Side-chain swaps in a nanobody against a Crp/Fnr family regulator

The target was a Crp/Fnr family transcriptional regulator from Chitinophagaceae.

Target sequence: MNNDKDYIKTLLSEHFPFFDNTVKDFICEHGIAEEIKAGTLILRSGKHLKYITLVADGEMKVYREGEDEGEIFLYYLEPGNACAFSLVCASKREISKVMIKAQKDSTIILVPVQAMETLMRSNKSWYRFVVETYRYRFDDLLSAFDSVVFKKLDERLEEYLQTQWQKNDGRPLELTHQQIADDLHSTREVISRLLKKMEQKGMLTIQRNAITMH

Starting nanobody, numbered sequentially along the chain: AVQLQASGGGFVQPGGSLRLSCAASGFTFSNRVMGWFRQAPGKEREFVSAIISDGDTTYYADSVKGRFTISRDNSKNTVYLQMNSLRAEDTATYYCARISVALVDDPDQLGVVSVWGQGTQVTVSS

The two are predicted to dock like this:
Amino acid sequence: MNNDKDYIKTLLSEHFPFFDNTVKDFICEHGIAEEIKAGTLILRSGKHLKYITLVADGEMKVYREGEDEGEIFLYYLEPGNACAFSLVCASKREISKVMIKAQKDSTIILVPVQAMETLMRSNKSWYRFVVETYRYRFDDLLSAFDSVVFKKLDERLEEYLQTQWQKNDGRPLELTHQQIADDLHSTREVISRLLKKMEQKGMLTIQRNAITMH
Amino acid sequence: AVQLQASGGGFVQPGGSLRLSCAASGFTFSNRVMGWFRQAPGKEREFVSAIISDGDTTYYADSVKGRFTISRDNSKNTVYLQMNSLRAEDTATYYCARISVALVDDPDQLGVVSVWGQGTQVTVSS
């Protein structure tokens, strides 16, 4: 009994139900499931892309390295997602433009990039998944563009904190001011000033390494 | 059950040779990165060598380069470490490991091993 293939099939059935059986069988035959500890960096910018990355459980953070030393947050990957930047045809020269780090203990399925042409050519459920994955990321970019063009930083900070609050089920946010600044493309000093203003207005409480929304 | 069973350790004089073997079971061996780590008493476990699934691409720690050779036989689900010109500093417990293929280019980081074997003792002493 080959537990690898049975495990991958279970993960795909649970978290990628929109794949038809032909796609699931192909990924079971050619893919690799891996358990990844929180905090692990699984893809570094500038390295060759060898695998299409599917997230079956947990959460991955996708970001770019800033020019100086900052992190430029892009989006999270949740179960049922793929990293759009890994959805490439086989190429010896394709390199990653992003960093991927596990935000939580996660399970991923790695599919060789060489499989992309076969999957795209042969199966509607795969190519629809690929097109939809790119469309979701394009929508994320439009939202980020709108935020930069139309929203002031204080509005973006408020929206960011409410989103994090909802994801954390209303528990105190254990985010540093530097982490928030990186995610909003600002500086720690500016974020600290804005948070203090929000606290003075009663919108939140700042504690040691925690923020509680009201 | 995923298992890695290392063998081939023992006592050897300086300058001698040993060949370690690691038999793998419970997973698809041929598509995984396999490696060897070692831990001397009172020290942290350190990377020794790795071999990727193609069987030809290999990595070595600087301290063993030129003396140790990693190889694999996918038909036997086995990875090998040929250790030549052994020194007292090579005395350690040697661990076979399945290394995450999701890793960027640094398999000698201990936090990225997905499965550890039980280890086999190598003692180099005059």

All structures and changes in binding were computed, and none was measured.

Introduced into the binder together, serine in place of Thr28 and lysine in place of Val104 gave a severely compromised predicted affinity. Thr28, in CDR1, had hydrogen-bonded to target Asp4 through both backbone and side chain, while Val104, in CDR3, had no steady partner. The variant could not be placed reliably on the target, and neither swap could be blamed alone. The starting design remained the current lead.

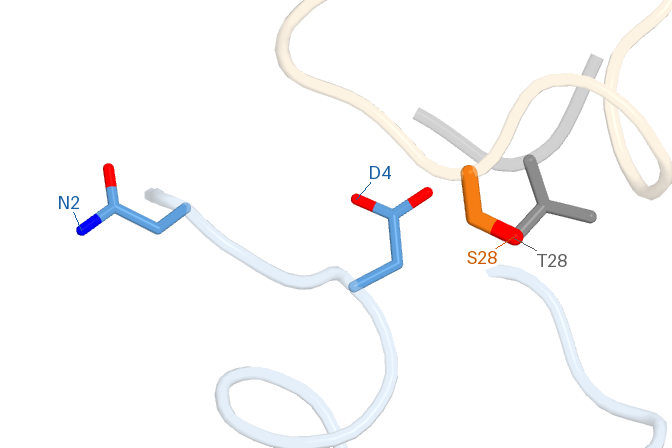
Serine (orange) in place of binder Thr28 (gray), with target Asn2 and Asp4 (blue). Only one of the repeated predictions is pictured each time, with dashes for its possible hydrogen bonds; some don't hold up in repeat predictions, and the text doesn't count them.

Once tyrosine stood in place of Leu103 and isoleucine in place of Asp105, binding was expected to decrease sharply relative to the current lead. Of these CDR3 residues, Leu103 had only grazed target Ile42, but Asp105 had formed a salt bridge with target Lys47. No dependable complex emerged, and either the added bulk or the lost charge may have been responsible.

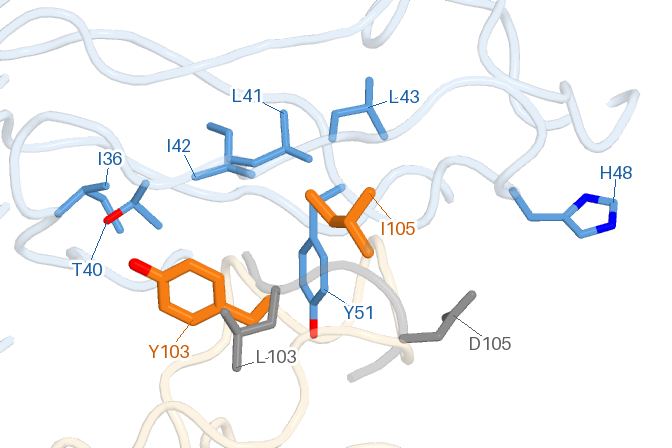
Tyrosine and isoleucine in place of binder Leu103 and Asp105, with target residues including Thr40, Ile42 and Tyr51.

In the design with only tyrosine in place of Asp105, predicted recognition of the target was poorer than in the current lead. Its binding geometry was uncertain, but a neutral ring could not reproduce the salt bridge to target Lys47, which suggested that the carboxylate had been useful.

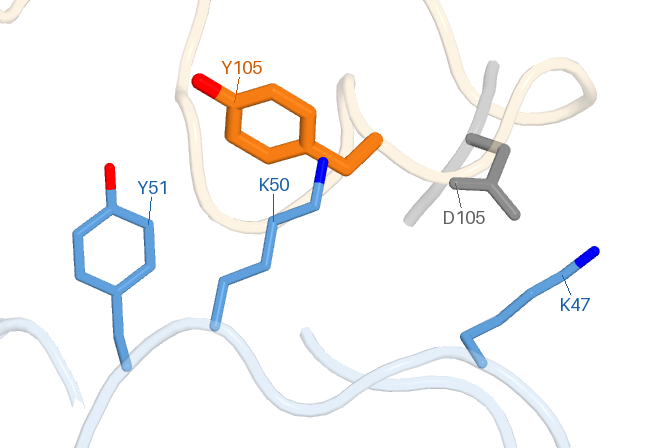
Tyrosine in place of binder Asp105, overlaid on the earlier pose, with target Lys47, Lys50 and Tyr51.

Modelling threonine in place of Val101 suggested essentially unchanged binding. This CDR3 residue kept its backbone hydrogen bond to target Glu34 and still rested against target Tyr51. Threonine, shaped like valine but bearing a hydroxyl, gave up contact with target Ile32 and added a hydrogen bond to Glu34, while binder Asp106 came against target Arg44. Gains and losses apparently balanced, and the swap was not kept.

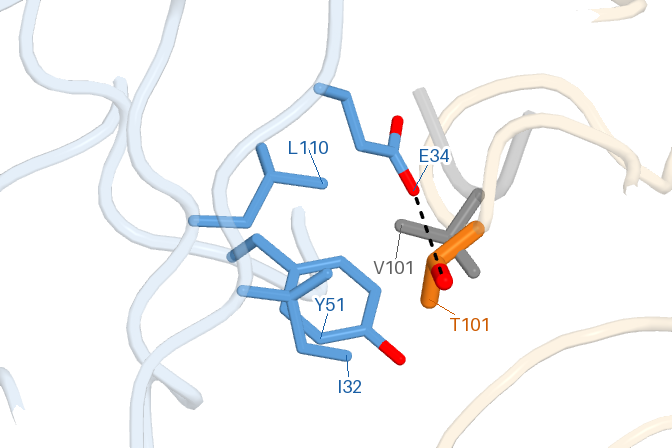
Threonine in place of binder Val101, with target Ile32, Glu34, Tyr51 and Leu110.

With the current lead as the baseline, methionine in place of Arg32 lowered the computed affinity. From CDR1, the arginine had formed salt bridges with target Asp4 and Glu34, lain against target Ile32 and hydrogen-bonded to the backbone of target Ala33. Methionine offered length without charge or hydrogen-bond donors, a likely reason that the design found no convincing placement.

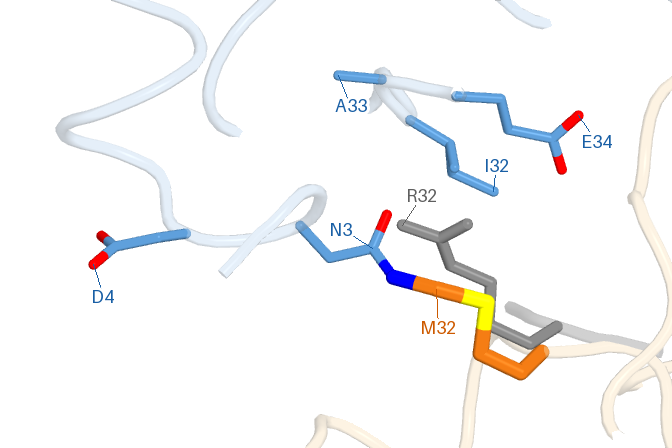
Methionine in place of binder Arg32, with target Asp4, Ile32, Ala33 and Glu34.

With asparagine in place of Ser100 and isoleucine in place of Gly111, the modelled association seemed to deteriorate. In CDR3, Ser100 had hydrogen-bonded to target Glu34, and Gly111 had brushed target Thr40. Replacing glycine may have restricted the loop, but the new complex was too uncertain to show this, and the two swaps were not separated.

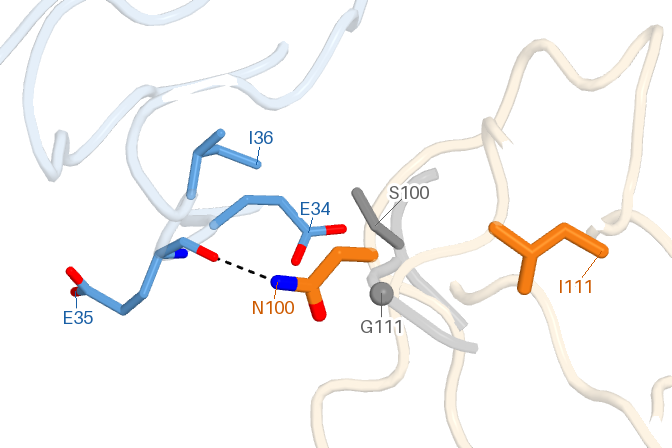
Asparagine and isoleucine in place of binder Ser100 and Gly111, with target Glu34, Glu35 and Ile36.

Introduced into CDR1, leucine in place of Asn31 gave an improved predicted affinity. Both side chains lay against Ile32 on a target strand, and leucine was presumably a better partner for that hydrocarbon surface than a polar amide. CDR3 gained contacts too, as binder Val101 reached target Leu110 and binder Leu103 met target Thr40. This design became the current lead.

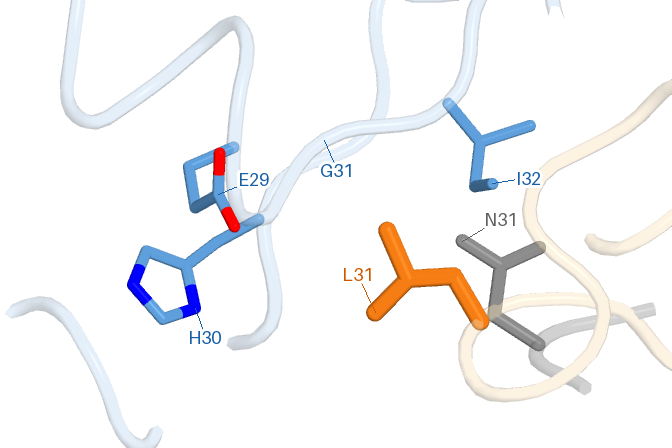
Leucine in place of binder Asn31, with target Glu29, His30, Gly31 and Ile32.

Once histidine was put in place of Ser100, binding was expected to decrease relative to the new lead. Histidine preserved the hydrogen bond to target Glu34 and also pressed against that residue, and binder Asp106 gained a salt bridge to target Lys47. However, the backbone of binder Ala102 lost its hydrogen bond to Glu34. The ring may have crowded the loop, although the contacts alone did not settle the cause.

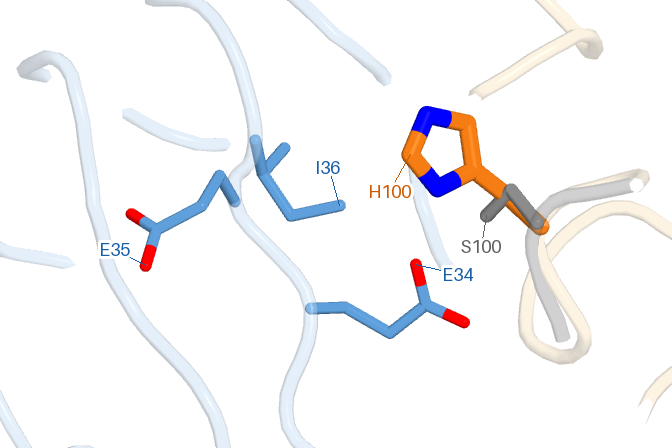
Histidine in place of binder Ser100, with target Glu34, Glu35 and Ile36.

In the design with isoleucine in place of Val101, computed recognition was poorer than in the current lead. Isoleucine retained the backbone bond to target Glu34 and the packing against target Ile32, Tyr51 and Leu110, and now leaned on Glu34 as well. Binder Asp105 met target Lys50, while binder Ala102 again lost its backbone bond to Glu34. Since threonine had been tolerated, the site seemed more sensitive to size than to polarity.

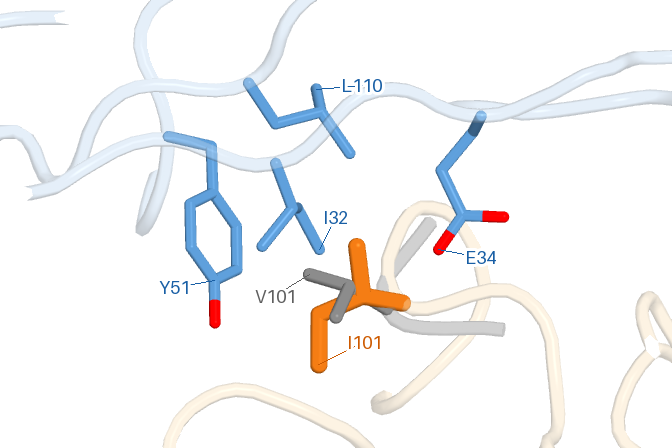
Isoleucine in place of binder Val101, with target Ile32, Glu34, Tyr51 and Leu110.

Modelling leucine in place of Phe27 suggested much poorer binding, with no trustworthy arrangement of the two proteins. The phenylalanine had only skimmed target Asn2 and Asp4, so its contacts did not explain a loss this large. An effect on the shape of CDR1 was one possibility.

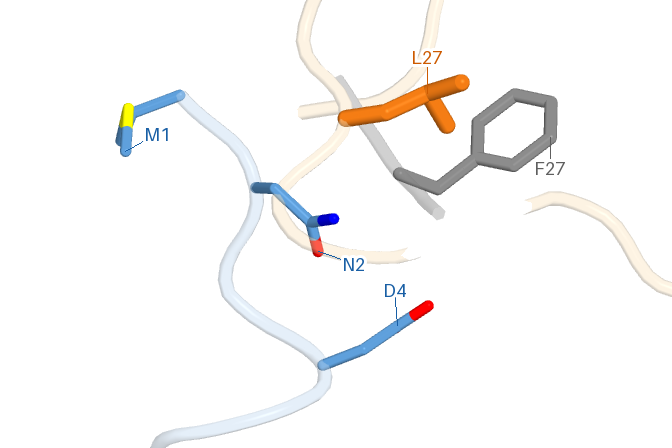
Leucine in place of binder Phe27, overlaid on the earlier pose, with target Met1, Asn2 and Asp4.

Against the current lead, asparagine in place of Ser100 together with leucine in place of Pro107 greatly raised the predicted affinity. Asn100 kept the hydrogen bond to target Glu34, nestled against it and bonded to the backbone of target Glu35, plausibly because an amide reaches farther than serine's hydroxyl. Binder Ala102 gained contact with target Leu110 and lost its backbone bond to Glu34, so that bond was evidently dispensable. Neither residue at binder position 107 touched the target steadily, though removing proline may have relaxed CDR3. Asn100 had also appeared in an earlier, less favorable pair, and could not take the credit alone. Both swaps were carried forward.

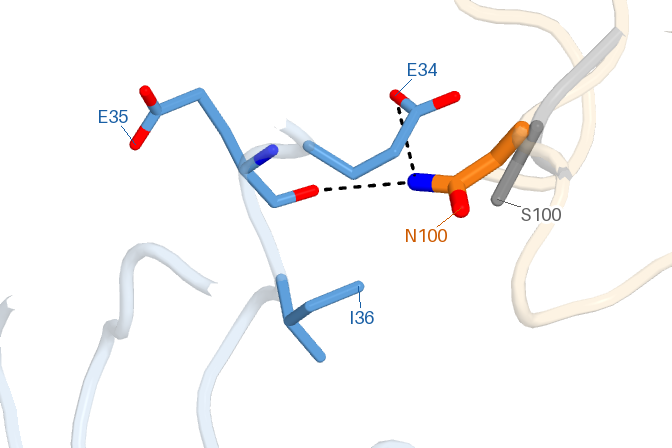
Asparagine in place of binder Ser100, with target Glu34, Glu35 and Ile36.

With tryptophan in place of Val101 and leucine in place of Gln109, the modelled association seemed to deteriorate badly. Val101 had fitted among target Ile32, Glu34, Tyr51 and Leu110, while Gln109, farther along CDR3, had rested on target Leu41 and hydrogen-bonded to its backbone. No clear binding mode remained. The indole was probably too large, and leucine's side chain could not supply the hydrogen bond, but their shares of the loss were unknown.

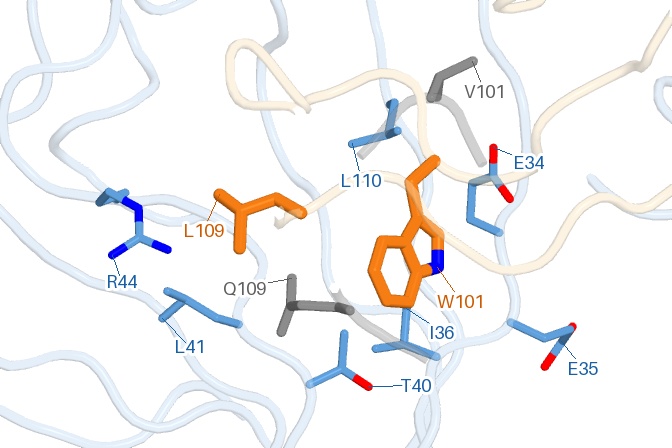
Tryptophan and leucine in place of binder Val101 and Gln109, with target residues including Glu34, Leu41 and Leu110.

Introduced together, histidine in place of Asn100 and asparagine in place of Gln109 left the predicted affinity heavily compromised. Histidine held on to target Glu34 but missed the backbone of target Glu35, and the shorter amide at position 109 no longer reached target Leu41. Binder Val101 also stopped packing against Glu34, and binder Ala102 parted from target Ile42 and Leu110, suggesting a wider loosening of CDR3.

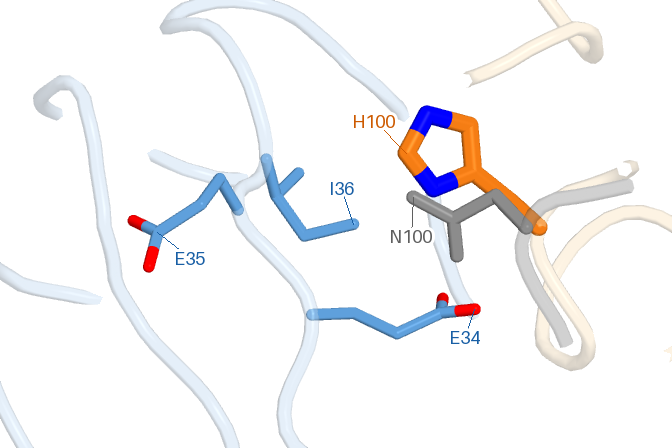
Histidine in place of binder Asn100, with target Glu34, Glu35 and Ile36.

Once tryptophan in place of Gln109 was considered alone, binding was expected to fall far below that of the current lead. The hydrogen bond and packing with target Leu41 vanished, and the indole found no lasting partner. Binder Asn100 also lost its hydrogen bond to target Glu34, and binder Asp106 its salt bridge to target Arg44. This single swap implied that glutamine's slender, polar side chain helped to seat the loop.

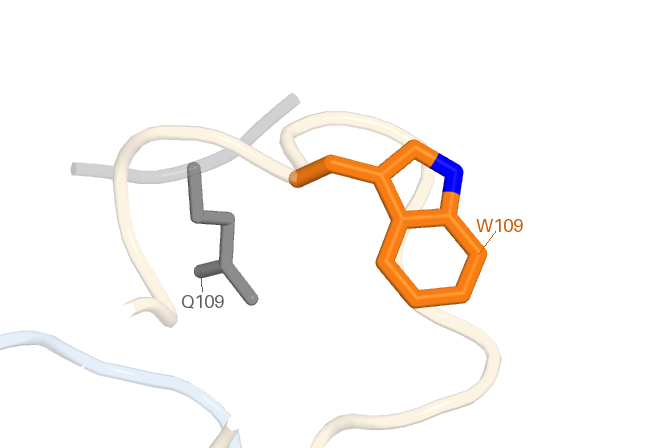
Tryptophan in place of binder Gln109, with the earlier binder overlaid on the new pose and no target residue near enough to draw.

In the design with tyrosine in place of Arg32 and isoleucine in place of Leu103, predicted recognition was far poorer than in the current lead. Tyrosine still lay against target Ile32 but forfeited the salt bridges to target Asp4 and Glu34, whereas isoleucine kept leucine's contacts with target Thr40 and Ile42. Glu34 also lost its hydrogen bond from binder Asn100 and regained one from the backbone of binder Ala102. The missing positive charge was the likelier cause, in keeping with the earlier methionine swap.

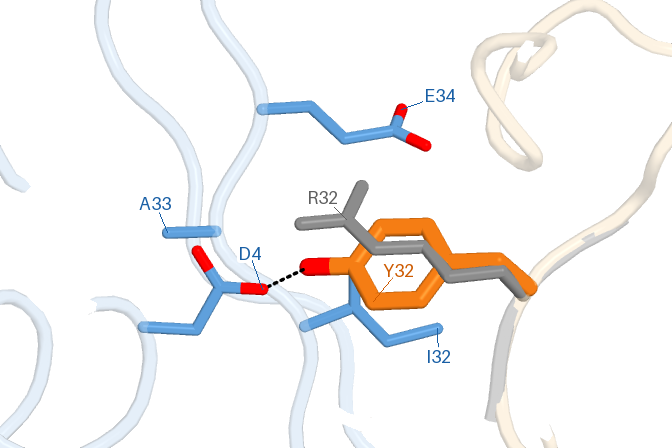
Tyrosine in place of binder Arg32, with target Asp4, Ile32, Ala33 and Glu34.

Modelling tyrosine in place of Thr28 with methionine in place of Ala102 suggested poorer binding. Tyrosine kept the backbone bond to target Asp4 but lacked threonine's hydrogen bond to target Asn2. Methionine touched target Ile42 and Leu110, as alanine had. Although binder Asp105 gained a salt bridge to target Lys47, binder Leu31 drew away from target His30, and binder Val101 from Leu110. Either larger side chain might have displaced its neighbors.

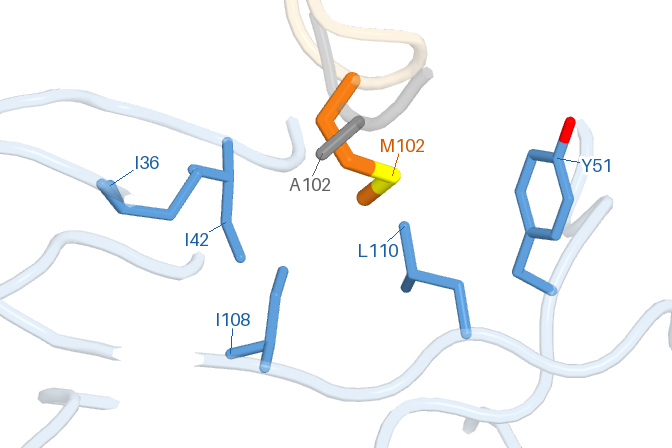
Methionine in place of binder Ala102, with target Ile36, Ile42, Tyr51, Ile108 and Leu110.

With the current lead as the baseline, threonine in place of Phe27 and glutamate in place of Ile52 raised the computed affinity. Both turned glancing contacts into polar ones: Thr27 hydrogen-bonded to target Asp4, and Glu52, in CDR2, formed a salt bridge with target Lys50. Binder Arg98 also paired with Asp4, while binder Ala102 lost touch with target Leu110. Threonine offered a hydroxyl that the leucine tried at position 27 had lacked, but neither of these swaps was tested alone. Both were kept.

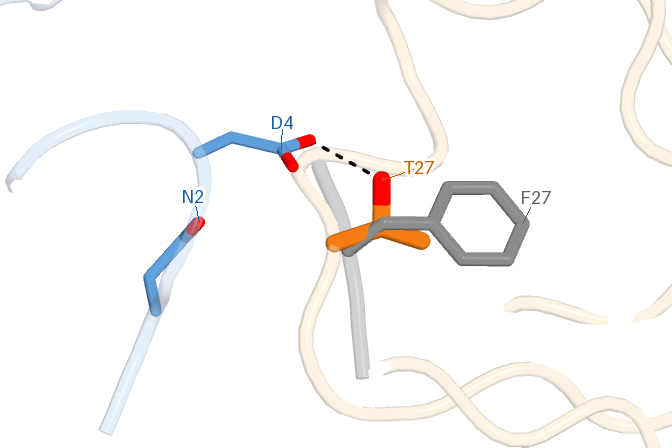
Threonine in place of binder Phe27, with target Asn2 and Asp4.

That design was the best of the series and was predicted to bind far better than the start, from which it differed by carrying Thr27, Leu31, Glu52, Asn100 and Leu107.

Final sequence: AVQLQASGGGFVQPGGSLRLSCAASGTTFSLRVMGWFRQAPGKEREFVSAIESDGDTTYYADSVKGRFTISRDNSKNTVYLQMNSLRAEDTATYYCARINVALVDDLDQLGVVSVWGQGTQVTVSS

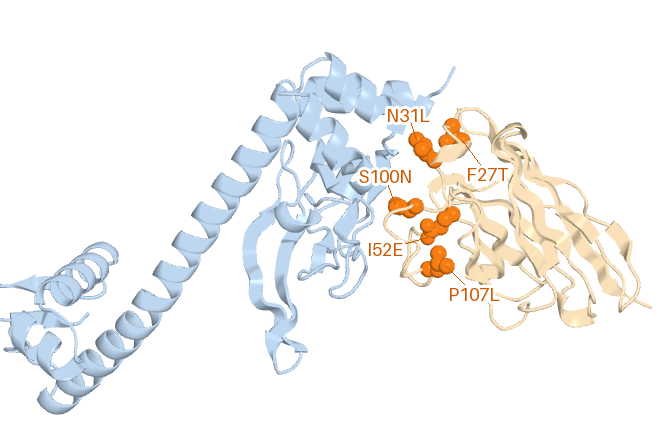
The whole final complex, with the target pale blue, the binder pale orange and the side chains that differ from the start as orange spheres.

Overall, the predictions favored a binder that answered the target's charges and covered its nonpolar surface with modest side chains. In CDR1, this meant arginine at position 32, spanning target Asp4 and Glu34, and leucine at 31 against target Ile32. In CDR3, it meant a valine-sized residue at 101 beside target Tyr51 and glutamine at 109 reaching the backbone of target Leu41, with binder Ala102 and Leu103 covering target Ile42. Swaps made only in pairs supported threonines at 27 and 28 facing target Asp4 and Asn2, glutamate at 52 opposite target Lys50, and asparagine at 100 along target Glu34 and Glu35, accompanied by leucine at 107.

The predictions disfavored removing the charge of binder Arg32 or Asp105, and placing leucine at 27, histidine at 100, anything larger than valine at 101 or a bulky ring at 109. They rewarded matching length and chemistry more consistently than added bulk or extra contacts.